Client: The target is a Cupin 2 conserved barrel domain protein from Peptoniphilaceae, possibly a single domain of it.

Its sequence: MEVFNLFDHIRFSDLEEVEEGIFENEKVRALRTMSLNQVTDFMIQDEDEFVILMDGFASIETESEIVRMKKGDFLFIPKGLRHRVIDQDKALWFCLFVK

The starting minibinder, 87 residues long: NLFARFLEKIVKRYGKDNEEMRKYYYQAVRHAELLRIALYDGEEYTERYAREAYRYFNKLYPFIPEKDKPEIKKDFDELMEEVTKPR

Folding the sequences together gives this model.
């Protein structure tokens, strides 16, 4: 078993969000995302995603709502839901995709 | 729409050869889009969107080929003028 600390070696880039894989098997894929300020493209995912905003600020925009998030907030993003990430401010994400 | 046209132009013209410049331009335009939405909704906290749009444009400008600089600057200035127009 390996320990990964989400708060170690945090880094941000002006160019793009920084993504780092934590764990993957046939059931799940876990990663850390570190986002200075980026607005992402709208996306539709083919896997369910559970996200936790570990630090900073961000919002999730869908076709019908904007979900404002702060440190410690958990959100379920169902597969098939068109969304993008906006209003990121040094956002530190834990993301879990369920296969 | 207006923002989609700006983004499509960059993808078509620069493709992967200027990927860093293209990514900065995307962020400049996307922050301008959020600024327009926030101004339309009467939100008070719009300063950050404007600041980030200009900051990203300034980061991309040195990467633009000299022959394209006048057109790209004109396009961005027109975008920001349109975004900040009263409704």
């Amino acid at each position: 078993m390996e320990v990964f600390n989400l708060f170690d070696h945090i880094r941000f880039s002006d160019l793009e969000e920084v993504e780092e894989g934590i764990f993957e098997n046939e059931k799940v894929r876990a990663l850390r995302t570190m986002s200075l300020n980026q607005v992402t493209d709208f996306m539709i995912q083919d896997e369910d995603e559970f996200v936790i905003l570990m630090d900073g600020f961000a919002s999730i925009e869908t076709e019908s709502e904007i979900v404002r998030m702060k440190k410690g907030d958990f959100l379920f993003i169902p597969k098939g839901l068109r969304h993008r990430v906006i209003d990121q401010d040094k956002a530190l994400w834990f993301c879990l995709f369920v296969k | 729409n207006l923002f989609a046209r700006f983004l499509e132009k960059i993808v078509k013209r620069y493709g992967k050869d200027n990927e860093e410049m293209r990514k900065y331009y995307y962020q400049a335009v996307r922050h301008a889009e959020l600024l327009r939405i926030a101004l339309y909704d009467g939100e008070e906290y719009t300063e950050r969107y404007a600041r980030e749009a200009y900051r990203y444009f300034n980061k991309l400008y040195p990467f633009i080929p000299e022959k394209d600089k006048p057109e790209i600057k004109k396009d961005f200035d027109e975008l920001m003028e349109e975004v900040t127009k009263p409704r």

Where do they meet?

Consultant: Mostly on target loops, at D14 to E16, L36 to D41 and D87 to D89, with strand residues E61, R84 and I86 alongside. The binder faces them with helices 2 and 3. All structures and outcomes here come from computation, and none from measurement. Each trial is compared with the reference, the best design so far.

Client: What do the binder substitutions Q27L and Y49F do together?

Consultant: Q27, in helix 2, rests against target Q38 and hydrogen bonds to the V39 backbone. Y49, in helix 3, touches and hydrogen bonds to target D87. The pair is predicted to diminish binding sharply. No reliable pose emerges. Neither new side chain can make those hydrogen bonds, a plausible cause, though their effects cannot be separated.

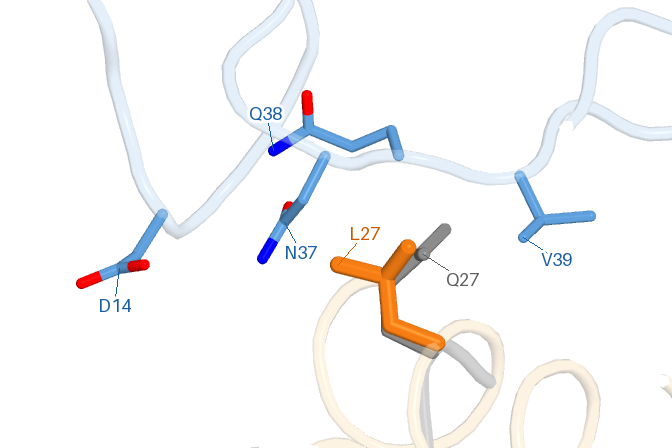
Q27L overlaid on the reference pose, with the old side chain gray, the new one orange, and target D14, N37, Q38 and V39 blue. The close-ups each come from a single predicted structure, whose polar contacts are dashed; the text counts only contacts that most of the models share.

Client: And R48S with Y56T, in helix 3?

Consultant: R48 hydrogen bonds to the target's Q88 backbone and forms a salt bridge with D89. Y56 lies against target D14 and N37, hydrogen bonding to both. This variant comes out far behind in the prediction. Its placement is uncertain, perhaps because serine and threonine are too short to reach those partners.

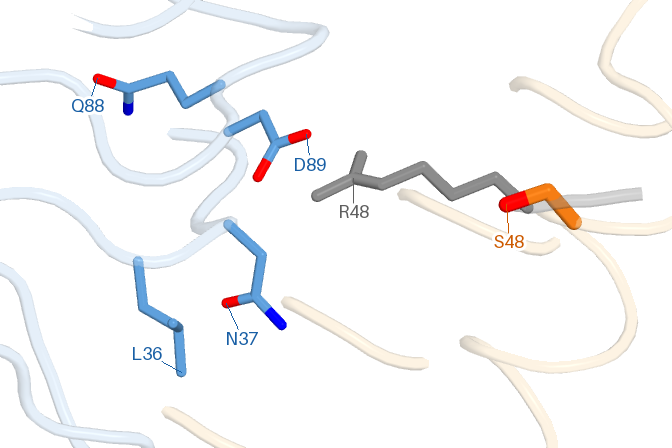
R48S overlaid on the reference pose, near target Q88 and D89.

Client: What about E52L?

Consultant: E52, in helix 3, hydrogen bonds to target N37. The substitution is expected to enhance affinity, and the variant becomes the reference. Leucine packs against N37, while binder R48 loses its contact with target D89. Shedding a negative charge near such an acidic site may be what helps.

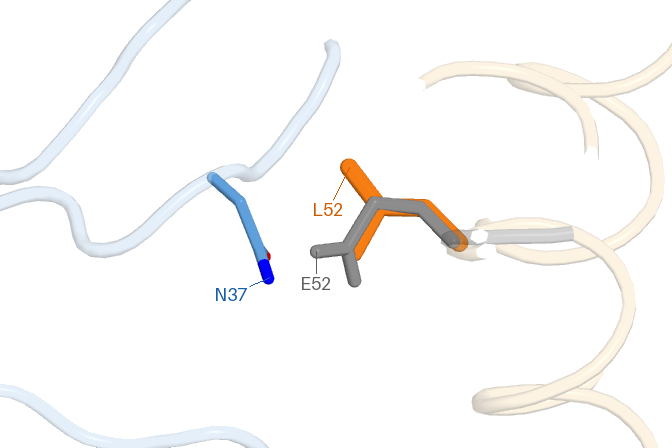
E52L beside target N37.

Client: With L52 in place, how does L34G fare?

Consultant: L34, in helix 2, nestles against target V39 and I86. The result is a large predicted loss. No convincing complex forms, probably because glycine leaves that hydrophobic patch uncovered and may loosen the helix.

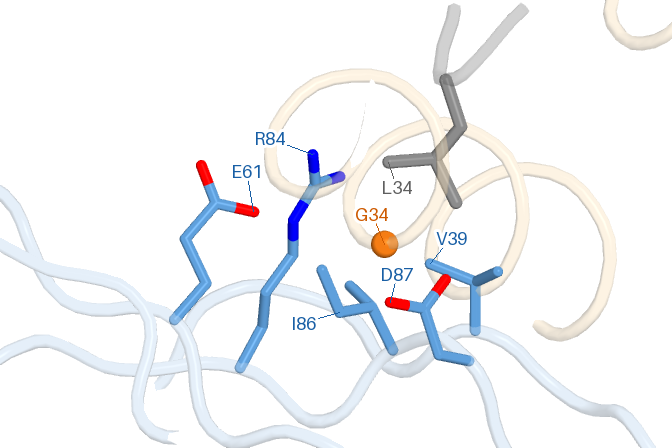
L34G overlaid on the reference pose, near target V39 and I86.

Client: What happens with R48K plus K59L?

Consultant: In this reference, R48 hydrogen bonds to the target's Q88 backbone, and K59, in helix 3, has packing and a salt bridge with target D14. Predicted binding is essentially unchanged, so the reference stays. K48 only grazes target D87 to D89, while L59 still leans on D14. That salt bridge appears dispensable, at least in this pairing.

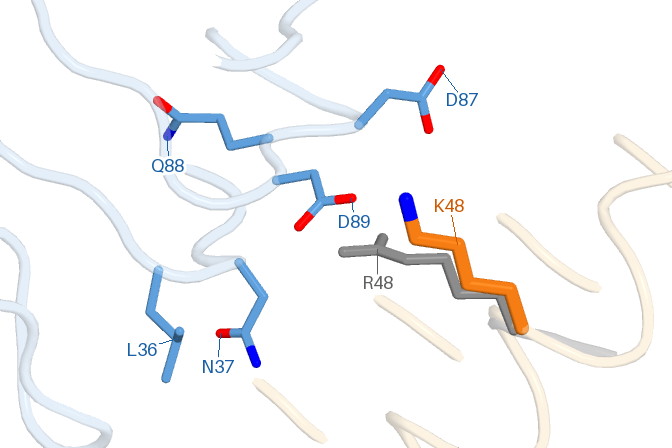
R48K with target D87, Q88 and D89.

Client: And K23R, in helix 2?

Consultant: K23 lies along target L15 and forms a salt bridge with E16. The variant comes out about level in the prediction and is not kept. Arginine preserves both contacts and adds packing on E16, so either long, positive side chain seems to serve.

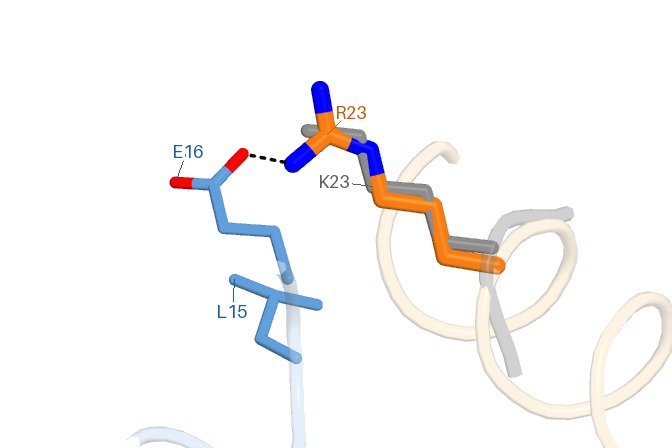
K23R beside target L15 and E16.

Client: What about K23G?

Consultant: This replaces the same lysine against target L15 and E16, and is expected to reduce affinity. Glycine scarcely reaches L15 and has no charge to offer E16, which likely explains the difference from arginine.

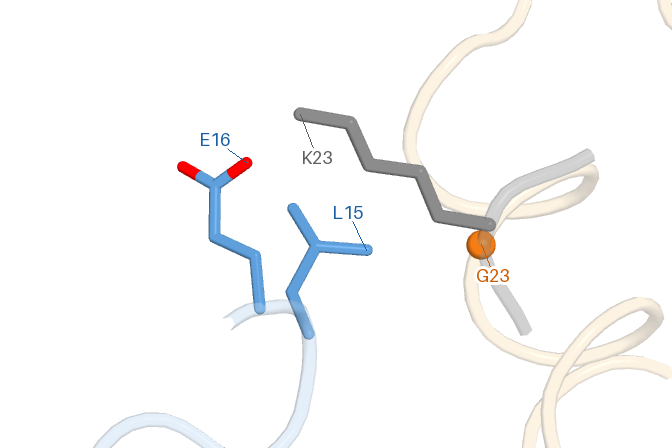
K23G beside target L15 and E16.

Client: How does Y26E do?

Consultant: Y26, in helix 2, has no lasting contact with the target. The substitution is predicted to boost binding and joins E52L in the reference. Glutamate makes no stable contact either. Elsewhere, binder R48 regains packing on target D89, while binder R30 and E33 lose their salt bridges to target D41 and R84, respectively. These shifts do not clearly explain the result.

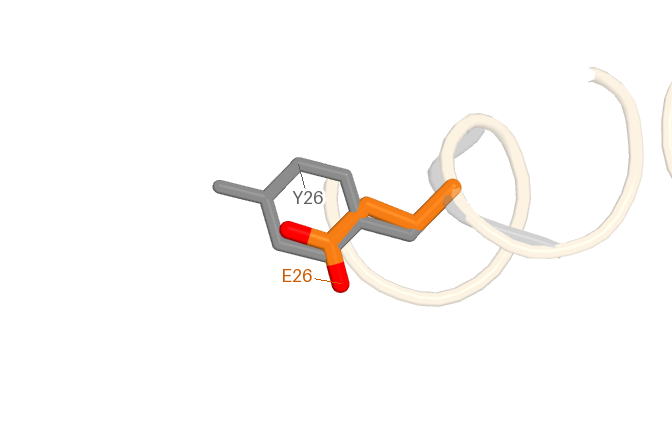
Y26E, with no target residue near enough to show.

Client: What does H31D do?

Consultant: H31, in helix 2, hydrogen bonds to the target's N37 backbone and sits against V39. Aspartate is expected to reduce affinity greatly. The binder finds no dependable pose. A short, negative side chain probably covers V39 poorly and cannot donate a hydrogen bond as histidine can.

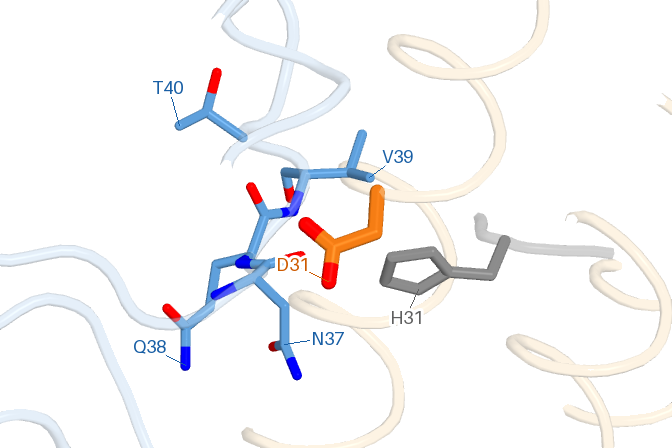
H31D overlaid on the reference pose, near target N37 and V39.

Client: And R48K by itself?

Consultant: R48 now has packing and a salt bridge with target D89, besides its bond to the Q88 backbone. Lysine comes out behind in the prediction. It keeps the charge but merely brushes D87 to D89. Arginine may have more to lose here than in the paired trial, whose reference lacked the D89 contacts, although K59L complicates that comparison.

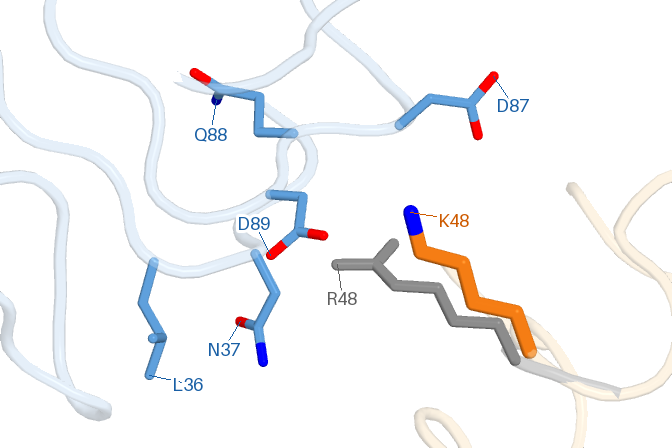
R48K near target D87, Q88 and D89.

Client: What about R55A, in helix 3?

Consultant: R55 forms a salt bridge with target D14. Alanine brings a large predicted loss. No trustworthy pose remains, possibly because the binder has less positive charge facing this acidic loop.

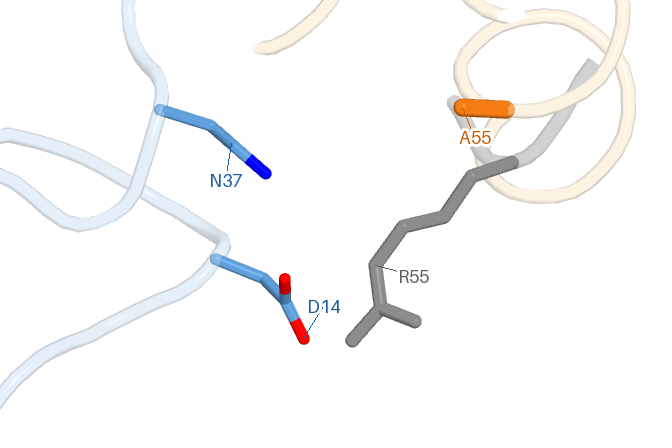
R55A overlaid on the reference pose, near target D14 and N37.

Client: How does Q27N compare?

Consultant: Q27 touches target Q38 and hydrogen bonds to the V39 backbone. The substitution is predicted to diminish binding strongly. Asparagine only skims target D14, L15, Q38 and V39, although binder R30 recovers its salt bridge with target D41. The same amide on a chain one carbon shorter apparently cannot reach its backbone partner.

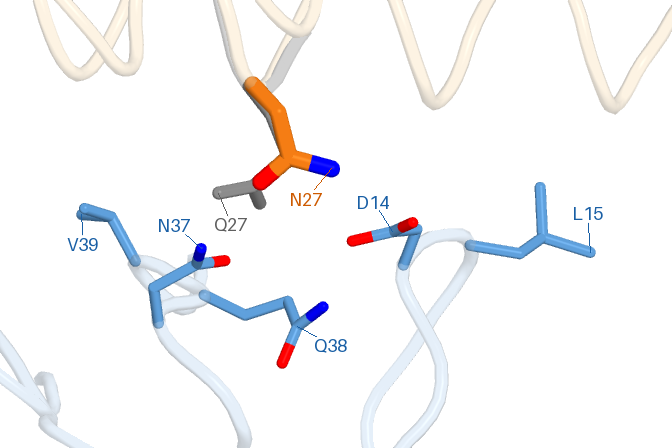
Q27N among target D14, L15, Q38 and V39.

Client: And K59H?

Consultant: K59 rests on target D14 and pairs with its charge. Histidine comes out far behind in the prediction. There is no settled pose to inspect. Since leucine is tolerated here alongside R48K, lost charge alone is an unlikely explanation; the ring may fit poorly.

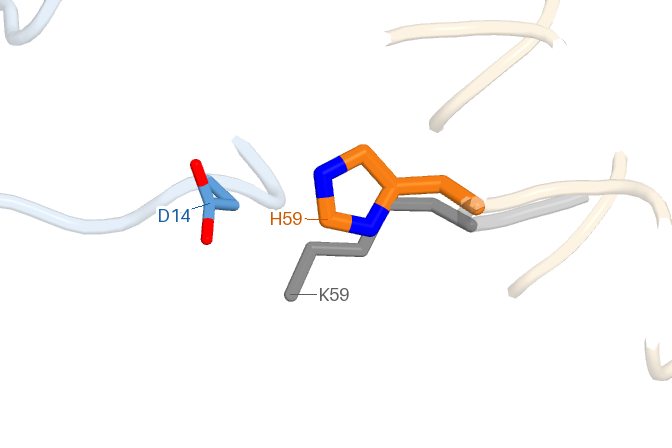
K59H overlaid on the reference pose, near target D14.

Client: What about L34Y with E43D?

Consultant: L34 covers target V39 and I86, while E43, in a binder loop, hardly meets target R68. Together the substitutions are expected to reduce affinity markedly. Y34 keeps I86 but trades V39 for packing and a hydrogen bond with D87, and D43 has no regular partner. Binder R30 gains target T40, but binder K23 loses its packing on L15, and binder R48 its Q88 bond and D89 packing. The bulkier tyrosine may shift the interface, though E43D could contribute.

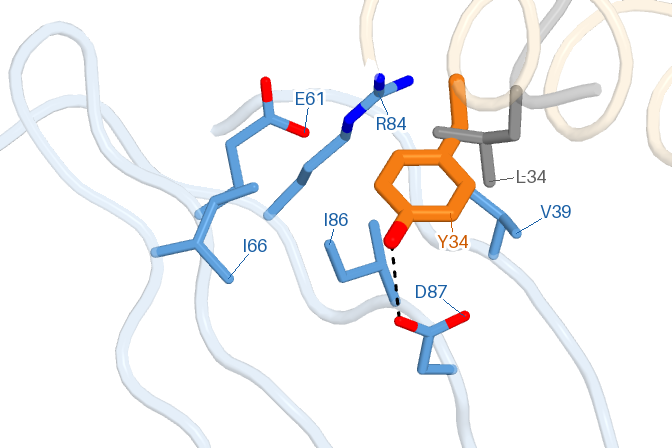
L34Y with target V39, I86 and D87.

Client: How do E20K and L60I fare?

Consultant: E20, in helix 2, touches target L15, and L60, in helix 3, has no persistent target contact. The pair gives a predicted gain, and both enter the reference. K20 still touches L15, and I60 stays without a steady partner. Binder Y24 gains a hydrogen bond to target D14, while binder R55 loses its salt bridge there, so that bridge is not always needed. A more positive binder may suit the acidic loop, but neither substitution can be credited alone.

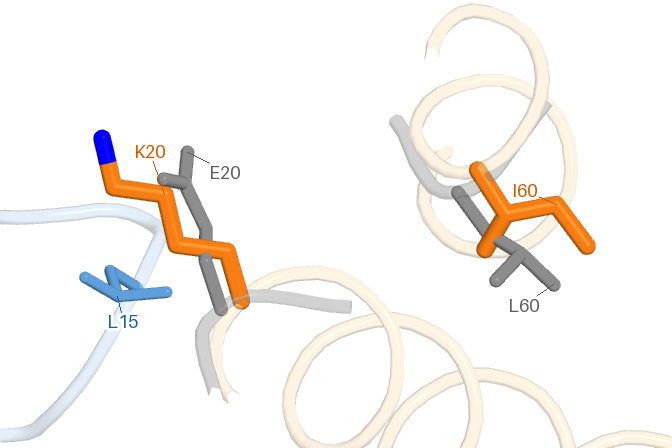
E20K and L60I, shown with target L15.

Client: What does Q27N do in this reference?

Consultant: Q27 still meets target Q38 and the V39 backbone. Again there is a large predicted loss. This time asparagine hydrogen bonds to target Q38 and the D14 backbone, and binder R30 loses its packing on target D41. The new bonds apparently cannot replace the one to V39.

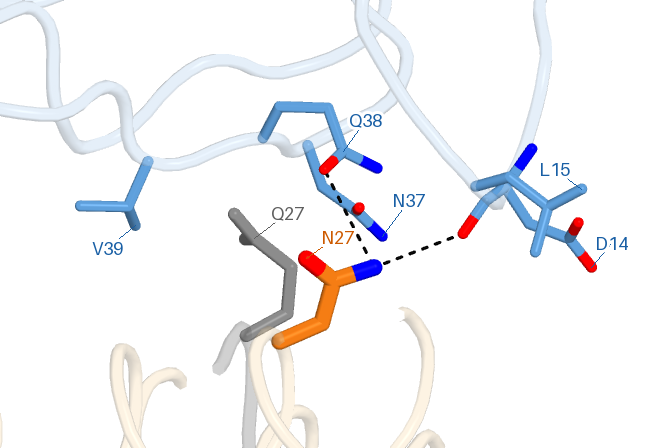
Q27N with target D14, Q38 and V39.

Client: And L34G in this background?

Consultant: L34 remains seated on target V39 and I86. Glycine is once more predicted to diminish binding severely. The pose is again unresolved, suggesting that changes elsewhere do not make up for this hydrophobic contact.

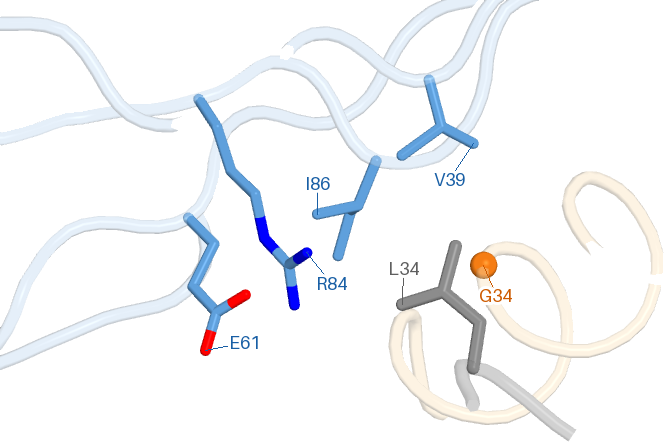
L34G near target V39 and I86.

Client: What about Y24E with E33M, both in helix 2?

Consultant: Y24 lies over target D14 and L15 and hydrogen bonds to D14, while E33 has only a glancing contact with target R84. The pair comes out far behind in the prediction. No clear binding arrangement appears. Swapping an aromatic ring for a negative charge beside D14 is the likelier cause, but the trial does not isolate it.

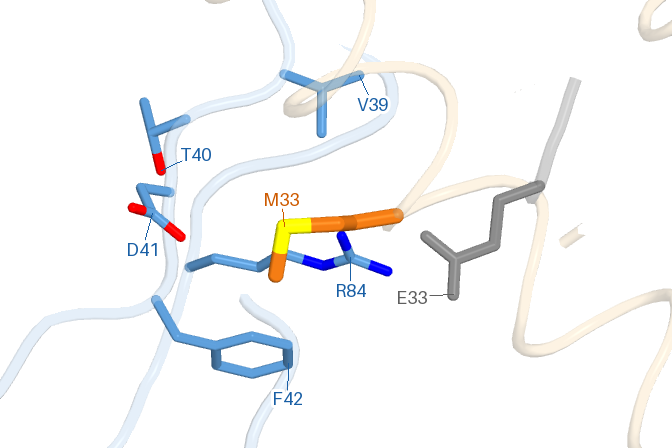
E33M overlaid on the reference pose, near target D41 and R84.

Client: And K20D with H31K?

Consultant: K20 touches target L15, and H31 engages the target's N37 backbone and V39. These substitutions are expected to reduce affinity substantially. Both new residues keep those contacts, and K31 adds a hydrogen bond to N37. Binder R30 picks up target T40, but binder R48 loses its bond to Q88 and binder Y49 lets go of D87. Lysine may nudge helix 3 off that loop, or aspartate may be repelled by the acidic site.

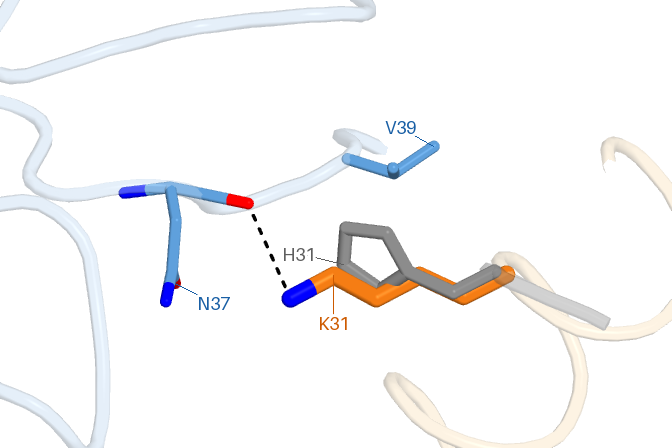
H31K beside target N37 and V39.

Client: Which design ranks highest overall?

Consultant: The one carrying E20K, Y26E, E52L and L60I. It comes out far ahead of the start in the prediction, with a confidently modelled interface.

Its sequence: NLFARFLEKIVKRYGKDNEKMRKYYEQAVRHAELLRIALYDGEEYTERYARLAYRYFNKIYPFIPEKDKPEIKKDFDELMEEVTKPR

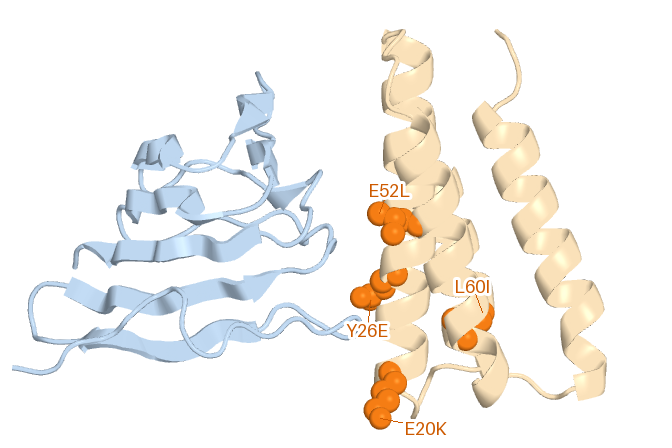
The final complex, with the target pale blue, the binder pale orange and the side chains that differ from the start as orange spheres.

Client: So what does this target want from a binder?

Consultant: On binder helix 2, the predictions favor side chains of particular length and shape: Q27 reaching the target's V39 backbone, H31 against N37 and V39, and L34 covering V39 and I86. Binder position 23 suits lysine or arginine, spanning target L15 and E16.

On helix 3, they favor arginine at 48 for target Q88 and D89, leucine over glutamate at 52 against N37, and keeping R55 and K59 near D14. Binder tyrosines 24, 49 and 56 combine packing with hydrogen bonds and look worth keeping, though that evidence comes from paired substitutions.

The predictions argue against glycine at 23 or 34, a shorter amide at 27, histidine at 59 and probably a bulky ring at 34. They also generally disfavor negative charge pointed at these acidic loops, while favoring glutamate at 26, which makes no steady contact with the target.